Side-chain swaps in a nanobody against HxsD

The site on HxsD, a bacterial His-Xaa-Ser system protein, poses a mixed chemical problem. A binder has to satisfy the backbone hydrogen bonds of a valine-rich strand while also accommodating the arginines and aspartates around it.

The target sequence was: MTTSMSDVVVVFSASVQSLGALQEAAYRLIGQASCHIDESDGRYVCRLSPSHLQIDGDELRTHFLNLVTDENLREKVGRETGRLRDVIVALAFGSLAERE

The starting nanobody was: EVQLVESGGGLVQAGGSLRLFCAASGFTVSDYPMSWLRQAPGKRREWVALILSDGPIAYADSVKDRFTISRDNAKNTVSLQMNSLKPEDTAIYFCARGYTYGGAVFADSSDYWGQGTQVTVSS

The two are predicted to dock like this:
């Protein structure tokens, strides 16, 4: 297997993307990548450095985005009960498989 | 067809300066995030600098205060001014077009269109 890994750099607007969700998403990548988050000019600059040469940058990018999306939804549920249903439906697909 | 052509590399002594250029065709550089990356032999490709379509700029810690990214919209080019060069800056430098997805901007791309430009800093 031939791998060529770059840092994955993703930039978010601080006006619409919380730092907390980014930090939680980065934490969930422990073992796959280290994440450094800088704030610059109203942006969060997230640099993901793969932990192993075999980690595909495109897969890491997709995984991180999915985690950020998931963490954003978790935050919205914590603030807006009106959106609880959408998060519960997403979680319930996994929970329905486990529930009697 | 999208093309990116890097130029301006060369051999320079430590402490010296170089200016790299990235000529773009097939798209307008001011419409996309643009970045520089570099790769030394035996190492992974490292992000260096980013300029967003709306102007904000970011740098890797290793080059902050020594390198300056800029954009010339009339010439459709992106430049990297490199000052106070160190042997550790020796690498092939690549220009990359980023993209936006889901409200996020990606500064790196697996799709490089140029061959890069070699910068060699001697001690």
């Amino acid at each position: 297997m031939t791998t060529s890994m770059s840092d994955v750099v993703v930039v978010f607007s601080a006006s619409v993307q919380s730092l907390g969700a980014l930090q939680e998403a980065a934490y969930r990548l422990i073992g796959q990548a280290s994440c450094h988050i800088d704030e610059s000019d109203g942006r969060y600059v997230c640099r993901l450095s793969p932990s192993h040469l075999q980690i595909d940058g495109d897969e890491l990018r997709t995984h991180f985005l999915n985690l950020v999306t998931d963490e954003n939804l978790r935050e919205k549920v914590g603030r807006e009960t009106g959106r609880l249903r959408d998060v519960i439906v997403a979680l319930a697909f996994g929970s329905l498989a486990e529930r009697e | 067809e999208v093309q990116l052509v890097e130029s301006g590399g060369g051999l320079v002594q430590a402490g010296g300066s170089l200016r790299l250029f990235c000529a773009a065709s097939g798209f307008t550089v001011s419409d996309y995030p643009m970045s520089w990356l570099r790769q030394a032999p035996g190492k992974r490709r490292e992000w260096v600098a980013l300029i967003l379509s709306d102007g904000p700029i970011a740098y890797a810690d290793s080059v902050k205060d020594r390198f300056t990214i800029s954009r010339d919209n009339a010439k459709n080019t992106v430049s990297l001014q490199m000052n106070s060069l160190k042997p550790e800056d020796t690498a092939i430098y690549f220009c990359a077009r980023g993209y936006t997805y889901g409200g996020a901007v990606f500064a790196d791309s697996s799709d490089y269109w140029g061959q890069g430009t070699q910068v060699t800093v001697s001690s």

All structures and binding changes here were computed from predicted interfaces, and none was measured. Numbering runs sequentially along each chain and follows no antibody scheme.

At the start, the binder's CDR3 paired with that strand, its V105 and A107 making backbone hydrogen bonds to target V11 and V9. CDR2 lay against target S40, D41 and R43, while the framework held the target's N-terminal stretch. Every swap below was made in the binder, on the running best.

With A to Y at position 107, predicted binding came out weaker than for the starting design. The alanine had both hydrogen-bonded to and packed against target V9, whereas the variant could not be placed reliably. A ring probably does not fit where the two backbones run so close.

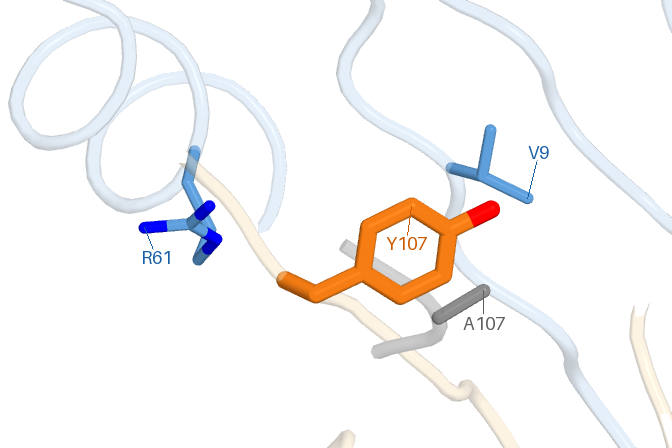
A to Y at position 107, overlaid on the earlier pose, with the old side chain gray, the new one orange, and target V9 and R61 blue. The close-ups each come from a single predicted structure, whose polar contacts are dashed; a bond that most other predictions lack is treated as absent in the text.

Once P to K at position 56 and D to F at position 108 were introduced, the modelled interaction stayed about the same, and neither swap was kept. In CDR2, the lysine lay against target R43 where the proline had touched D41. In CDR3, the phenylalanine packed against target V9, giving up the aspartate's hydrogen bond to the V9 backbone and its salt bridge to target R61. A gain at one position could have hidden a loss at the other.

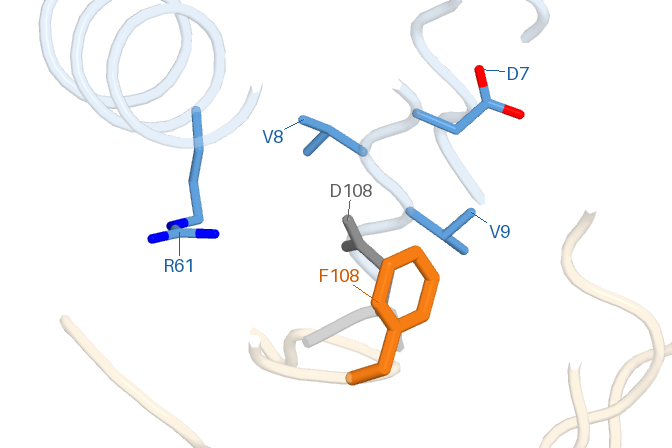
D to F at position 108, beside target D7, V8, V9 and R61.

The next variant carried S to F at position 110, and its predicted binding was weaker than that of the running best. This CDR3 serine had only grazed target D58, and the variant had no dependable pose, so the contacts do not explain the loss.

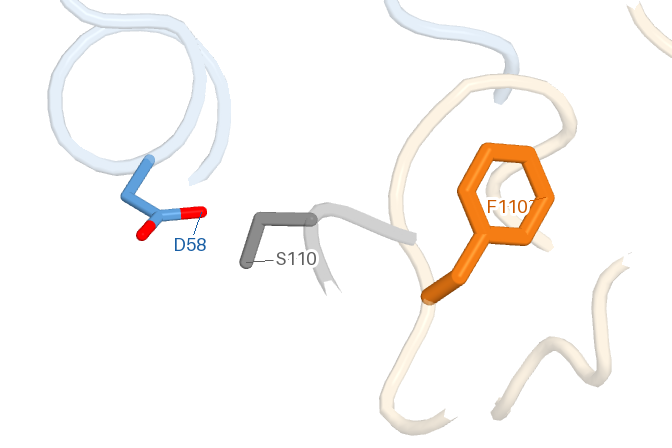
S to F at position 110, overlaid on the earlier pose near target D58.

The model suggested that A to Y at position 104 with V to F at position 105 left affinity lower than before. Binder A104 had rested on target F12, next to the backbone pairing made by binder V105. With two adjacent rings the binding mode became uncertain, and the blame cannot be divided between them.

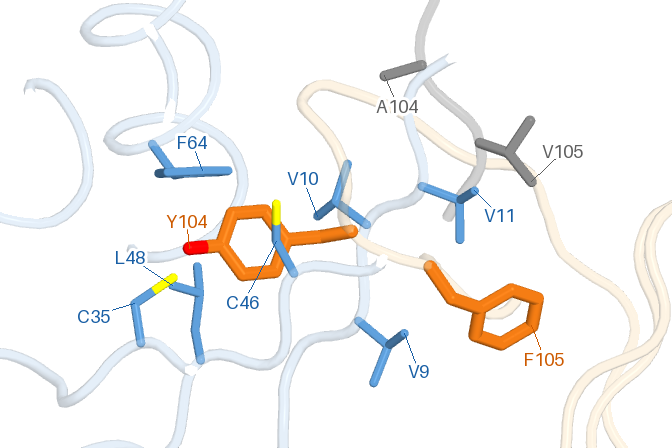
A to Y at position 104 and V to F at position 105, overlaid on the earlier pose near target V9, V10, V11 and F64.

With A to F at position 104 alone, computed binding came out weaker than for the running best. Phenylalanine might seem a natural partner for target F12, but the alanine's contact gave way to an unreliable pose, possibly because the ring was too bulky.

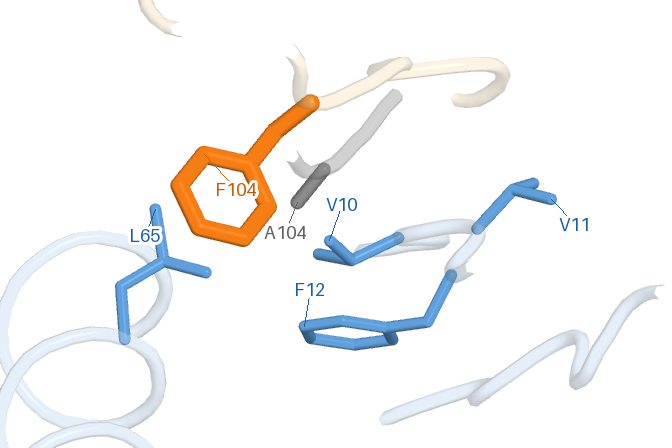
A to F at position 104, with target V10, V11, F12 and L65.

Once A to I at position 104 was introduced, the predicted interaction strengthened, and this variant became the running best. The isoleucine still rested on target F12, while binder V105 gained packing against target V11 and binder K64 formed a salt bridge with target D38. Isoleucine adds nonpolar surface and, being beta-branched, favors an extended backbone, which may have settled the strand pairing.

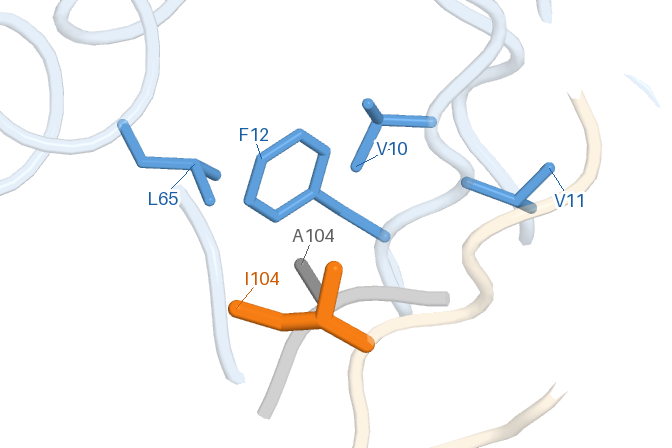
A to I at position 104, with target V10, V11, F12 and L65.

For the variant with I to W at position 104, predicted binding was far weaker than that of the running best. The isoleucine's packing on target F12 was replaced by no trustworthy arrangement. Taken with the phenylalanine and tyrosine results, this suggests room for a branched aliphatic group but not for an aromatic ring.

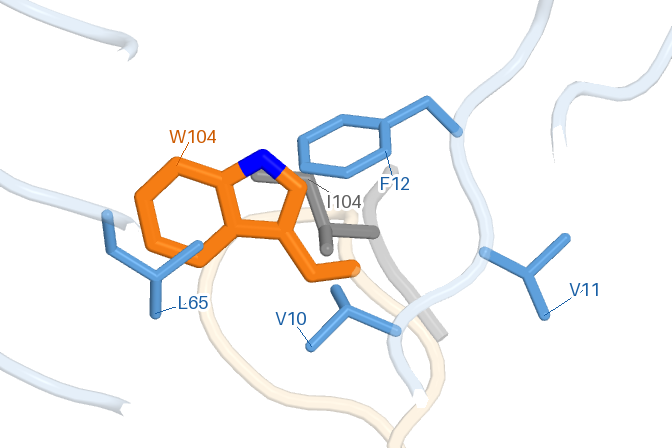
I to W at position 104, with target V10, V11, F12 and L65.

The model suggested that V to Y at position 105 with D to L at position 108 left affinity far lower than before. The valine had paired with and packed against target V11, and the aspartate had touched target V8 and V9 while bridging to R61. The new complex was too uncertain to show which swap did the harm.

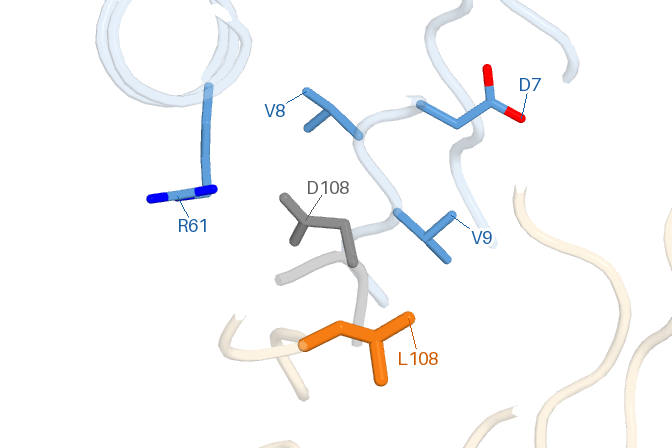
D to L at position 108, overlaid on the earlier pose near target D7, V8, V9 and R61.

With L to A at position 52, modelled binding came out weaker than for the running best. This CDR2 leucine had leaned on target R43, and alanine made no lasting contact. Binder P56 shifted from target D41 to R43, and the salt bridges from binder D61 and K64 to target R47 and D38 disappeared. Trimming the side chain may have changed how this whole face sat.

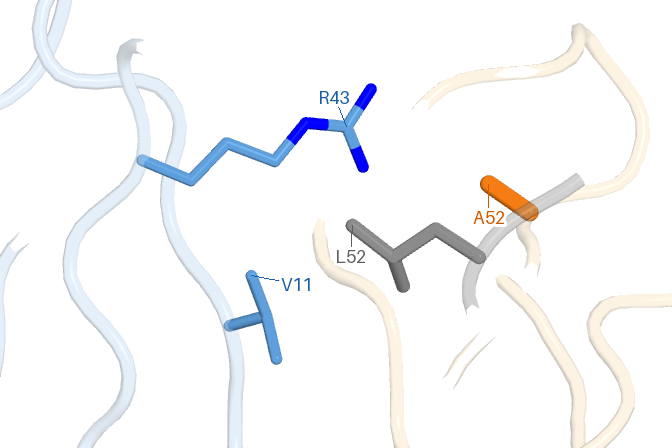
L to A at position 52, with target V11 and R43.

Once D to W at position 54 and I to N at position 57 were introduced, the predicted interaction weakened. In CDR2, the aspartate had formed a salt bridge with target R43, while the isoleucine only brushed target S40. Losing the charge pair is a plausible cause, but the swaps came together and gave no clear pose.

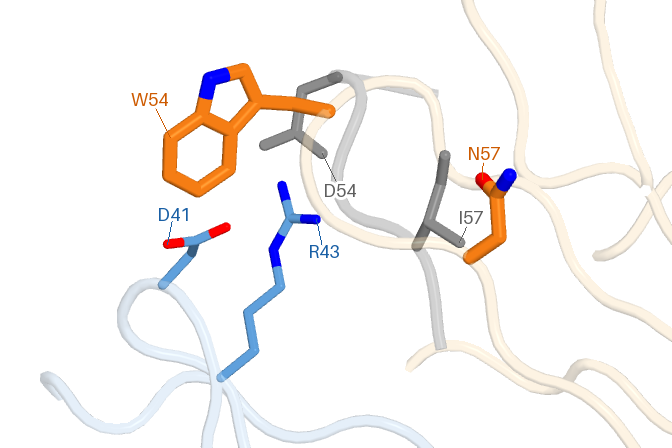
D to W at position 54 and I to N at position 57, with target D41 and R43.

Another variant combined L to T at position 52 with V to I at position 105, and its computed binding was on par with the running best, so it was not carried forward. The isoleucine preserved valine's backbone pairing and packing with target V11, as suits a similar beta-branched residue. The threonine lost leucine's contact with target R43, and the bridge from binder K64 to target D38 went too. Those losses alone therefore seem not to explain the earlier alanine result, unless the isoleucine compensated here.

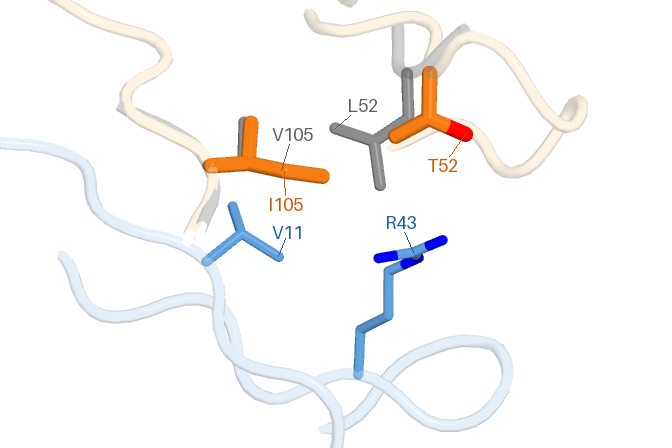
V to I at position 105 and L to T at position 52, with target V11 and R43.

The model suggested that V to R at position 105 left affinity far lower than before. Valine had fitted against target V11, but the arginine variant found no convincing placement. A long, charged side chain probably suits this nonpolar stretch of strand poorly.

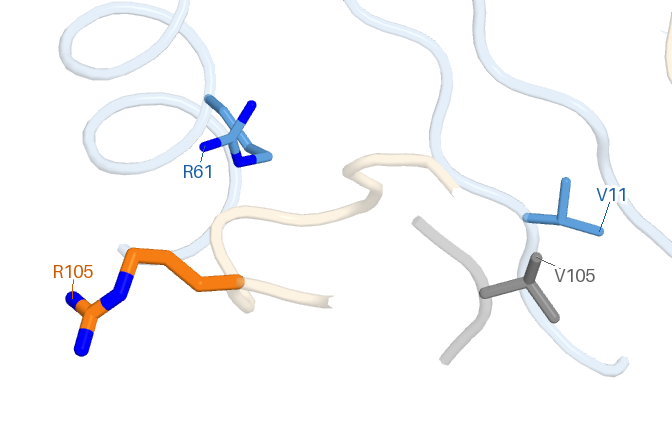
V to R at position 105, overlaid on the earlier pose near target V11 and R61.

With P to F at position 56, predicted binding came out far stronger, making this the new running best. Proline had touched only target D41, whereas phenylalanine spread across target S40, D41, R43 and V45. The ring likely gained by covering the valine and the aliphatic part of the arginine. The salt bridges from binder D61 and K64 to target R47 and D38 were lost, which suggests they were dispensable.

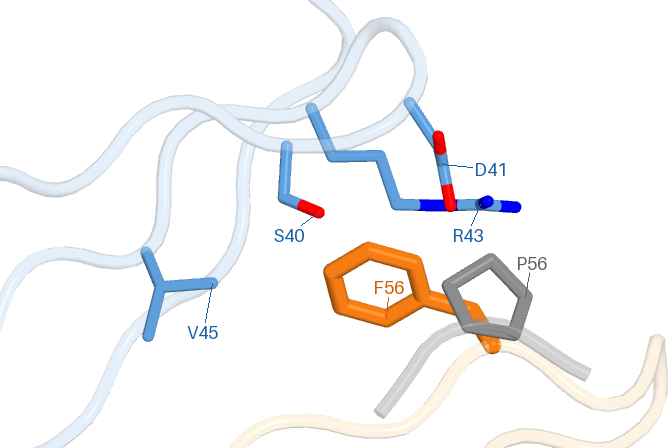
P to F at position 56, with target S40, D41, R43 and V45.

Once F to Y at position 106 and D to F at position 108 were introduced, the modelled interaction strengthened, and both swaps were carried forward. Binder Y106 kept the old ring's contacts with target V10, R61 and L65. Binder F108 packed against target V9, replacing the aspartate's contact with V8, hydrogen bond to V9 and salt bridge with R61. Binder A58 also gained contact with target V45, and binder I104 with target V10. This pair alone could not show which swap mattered.

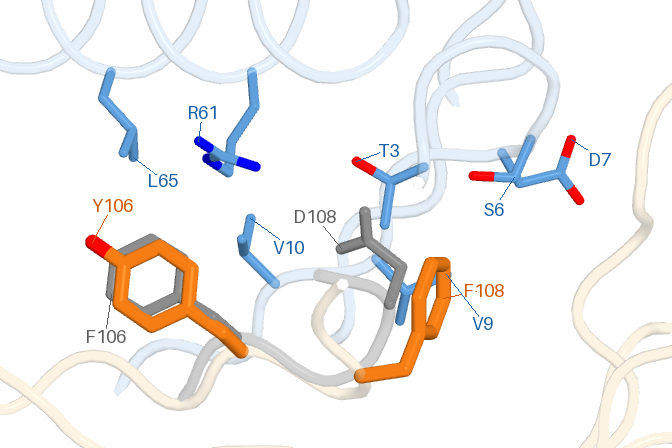
F to Y at position 106 and D to F at position 108, with target V9, V10, R61 and L65.

For the variant with F to D at position 108, predicted binding was weaker than that of the running best. Aspartate recovered its hydrogen bond to target V9 and its bridge to R61 and touched V8 and V9, while binder A58 lost target V45. This isolated the phenylalanine as helpful in this background, perhaps because covering target V9 was worth more than polar bonds that compete with water.

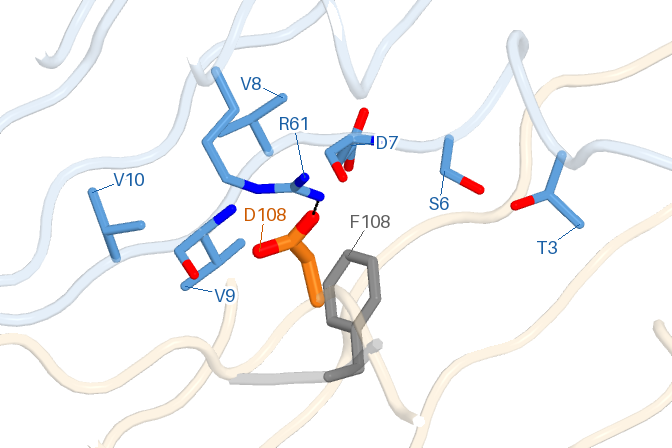
F to D at position 108, with target D7, V8, V9 and R61.

The model suggested that A to I at position 58 with S to L at position 110 left affinity far lower than before. The alanine had sat against target V45 and the serine against target T3, and enlarging both left the pose unresolved. Crowding is a reasonable guess, though it cannot be pinned on either site.

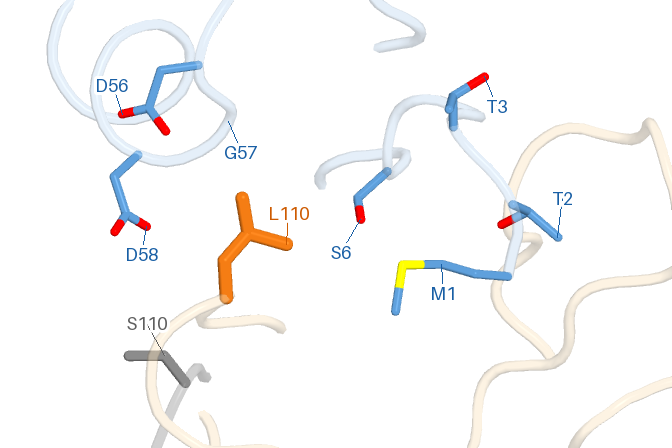
S to L at position 110, with target M1, T2, T3, S6 and D58.

With Y to F at position 106, computed binding came out about equal to the running best, so the tyrosine stayed. Either ring lay against target V10, R61 and L65, although with phenylalanine binder I104 lost its contact with target V10. The hydroxyl appears to add little.

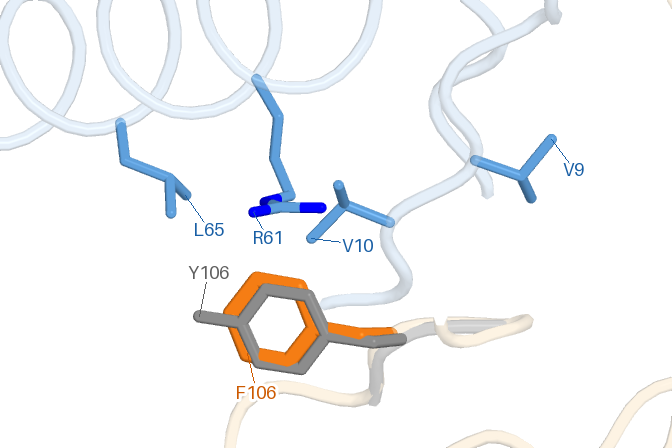
Y to F at position 106, with target V9, V10, R61 and L65.

The best design overall carried P to F at position 56, A to I at position 104, F to Y at position 106 and D to F at position 108. Its interface was modelled with confidence, and its predicted binding was far stronger than that of the start.

Its sequence was: EVQLVESGGGLVQAGGSLRLFCAASGFTVSDYPMSWLRQAPGKRREWVALILSDGFIAYADSVKDRFTISRDNAKNTVSLQMNSLKPEDTAIYFCARGYTYGGIVYAFSSDYWGQGTQVTVSS

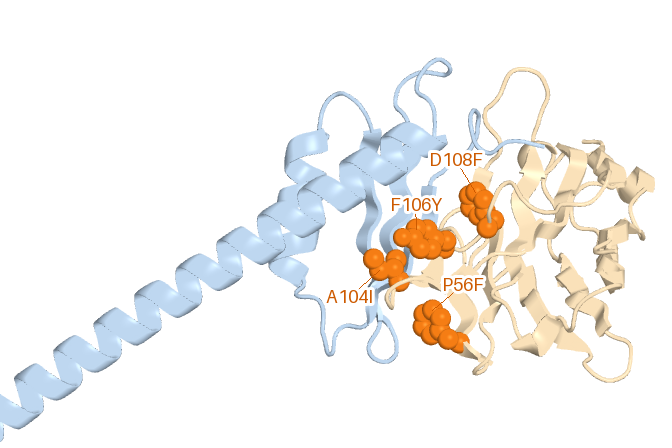
The whole final complex, with the target pale blue, the binder pale orange and the side chains that differ from the start as orange spheres.

For this target, the predictions favor a CDR3 that pairs its backbone with target V9 and V11 and covers the nearby nonpolar surface. On the binder, that means isoleucine at 104, valine or probably isoleucine at 105, phenylalanine or tyrosine at 106, a small alanine at 107, and phenylalanine over aspartate at 108. In CDR2 they favor phenylalanine at 56 across the target patch from S40 to V45, with L52 and D54 retained beside target R43. Binder R44, R45 and W47 held the target's N-terminal stretch but were never varied.

The predictions argue against aromatic rings at binder positions 104 and 107, arginine at 105, alanine at 52 and bulk at 110. Rings at 105 and larger residues at 54 or 58 also look risky, though they were tried only alongside other swaps. Added hydrophobic surface was favored only at particular positions, apparently where its shape fitted the target.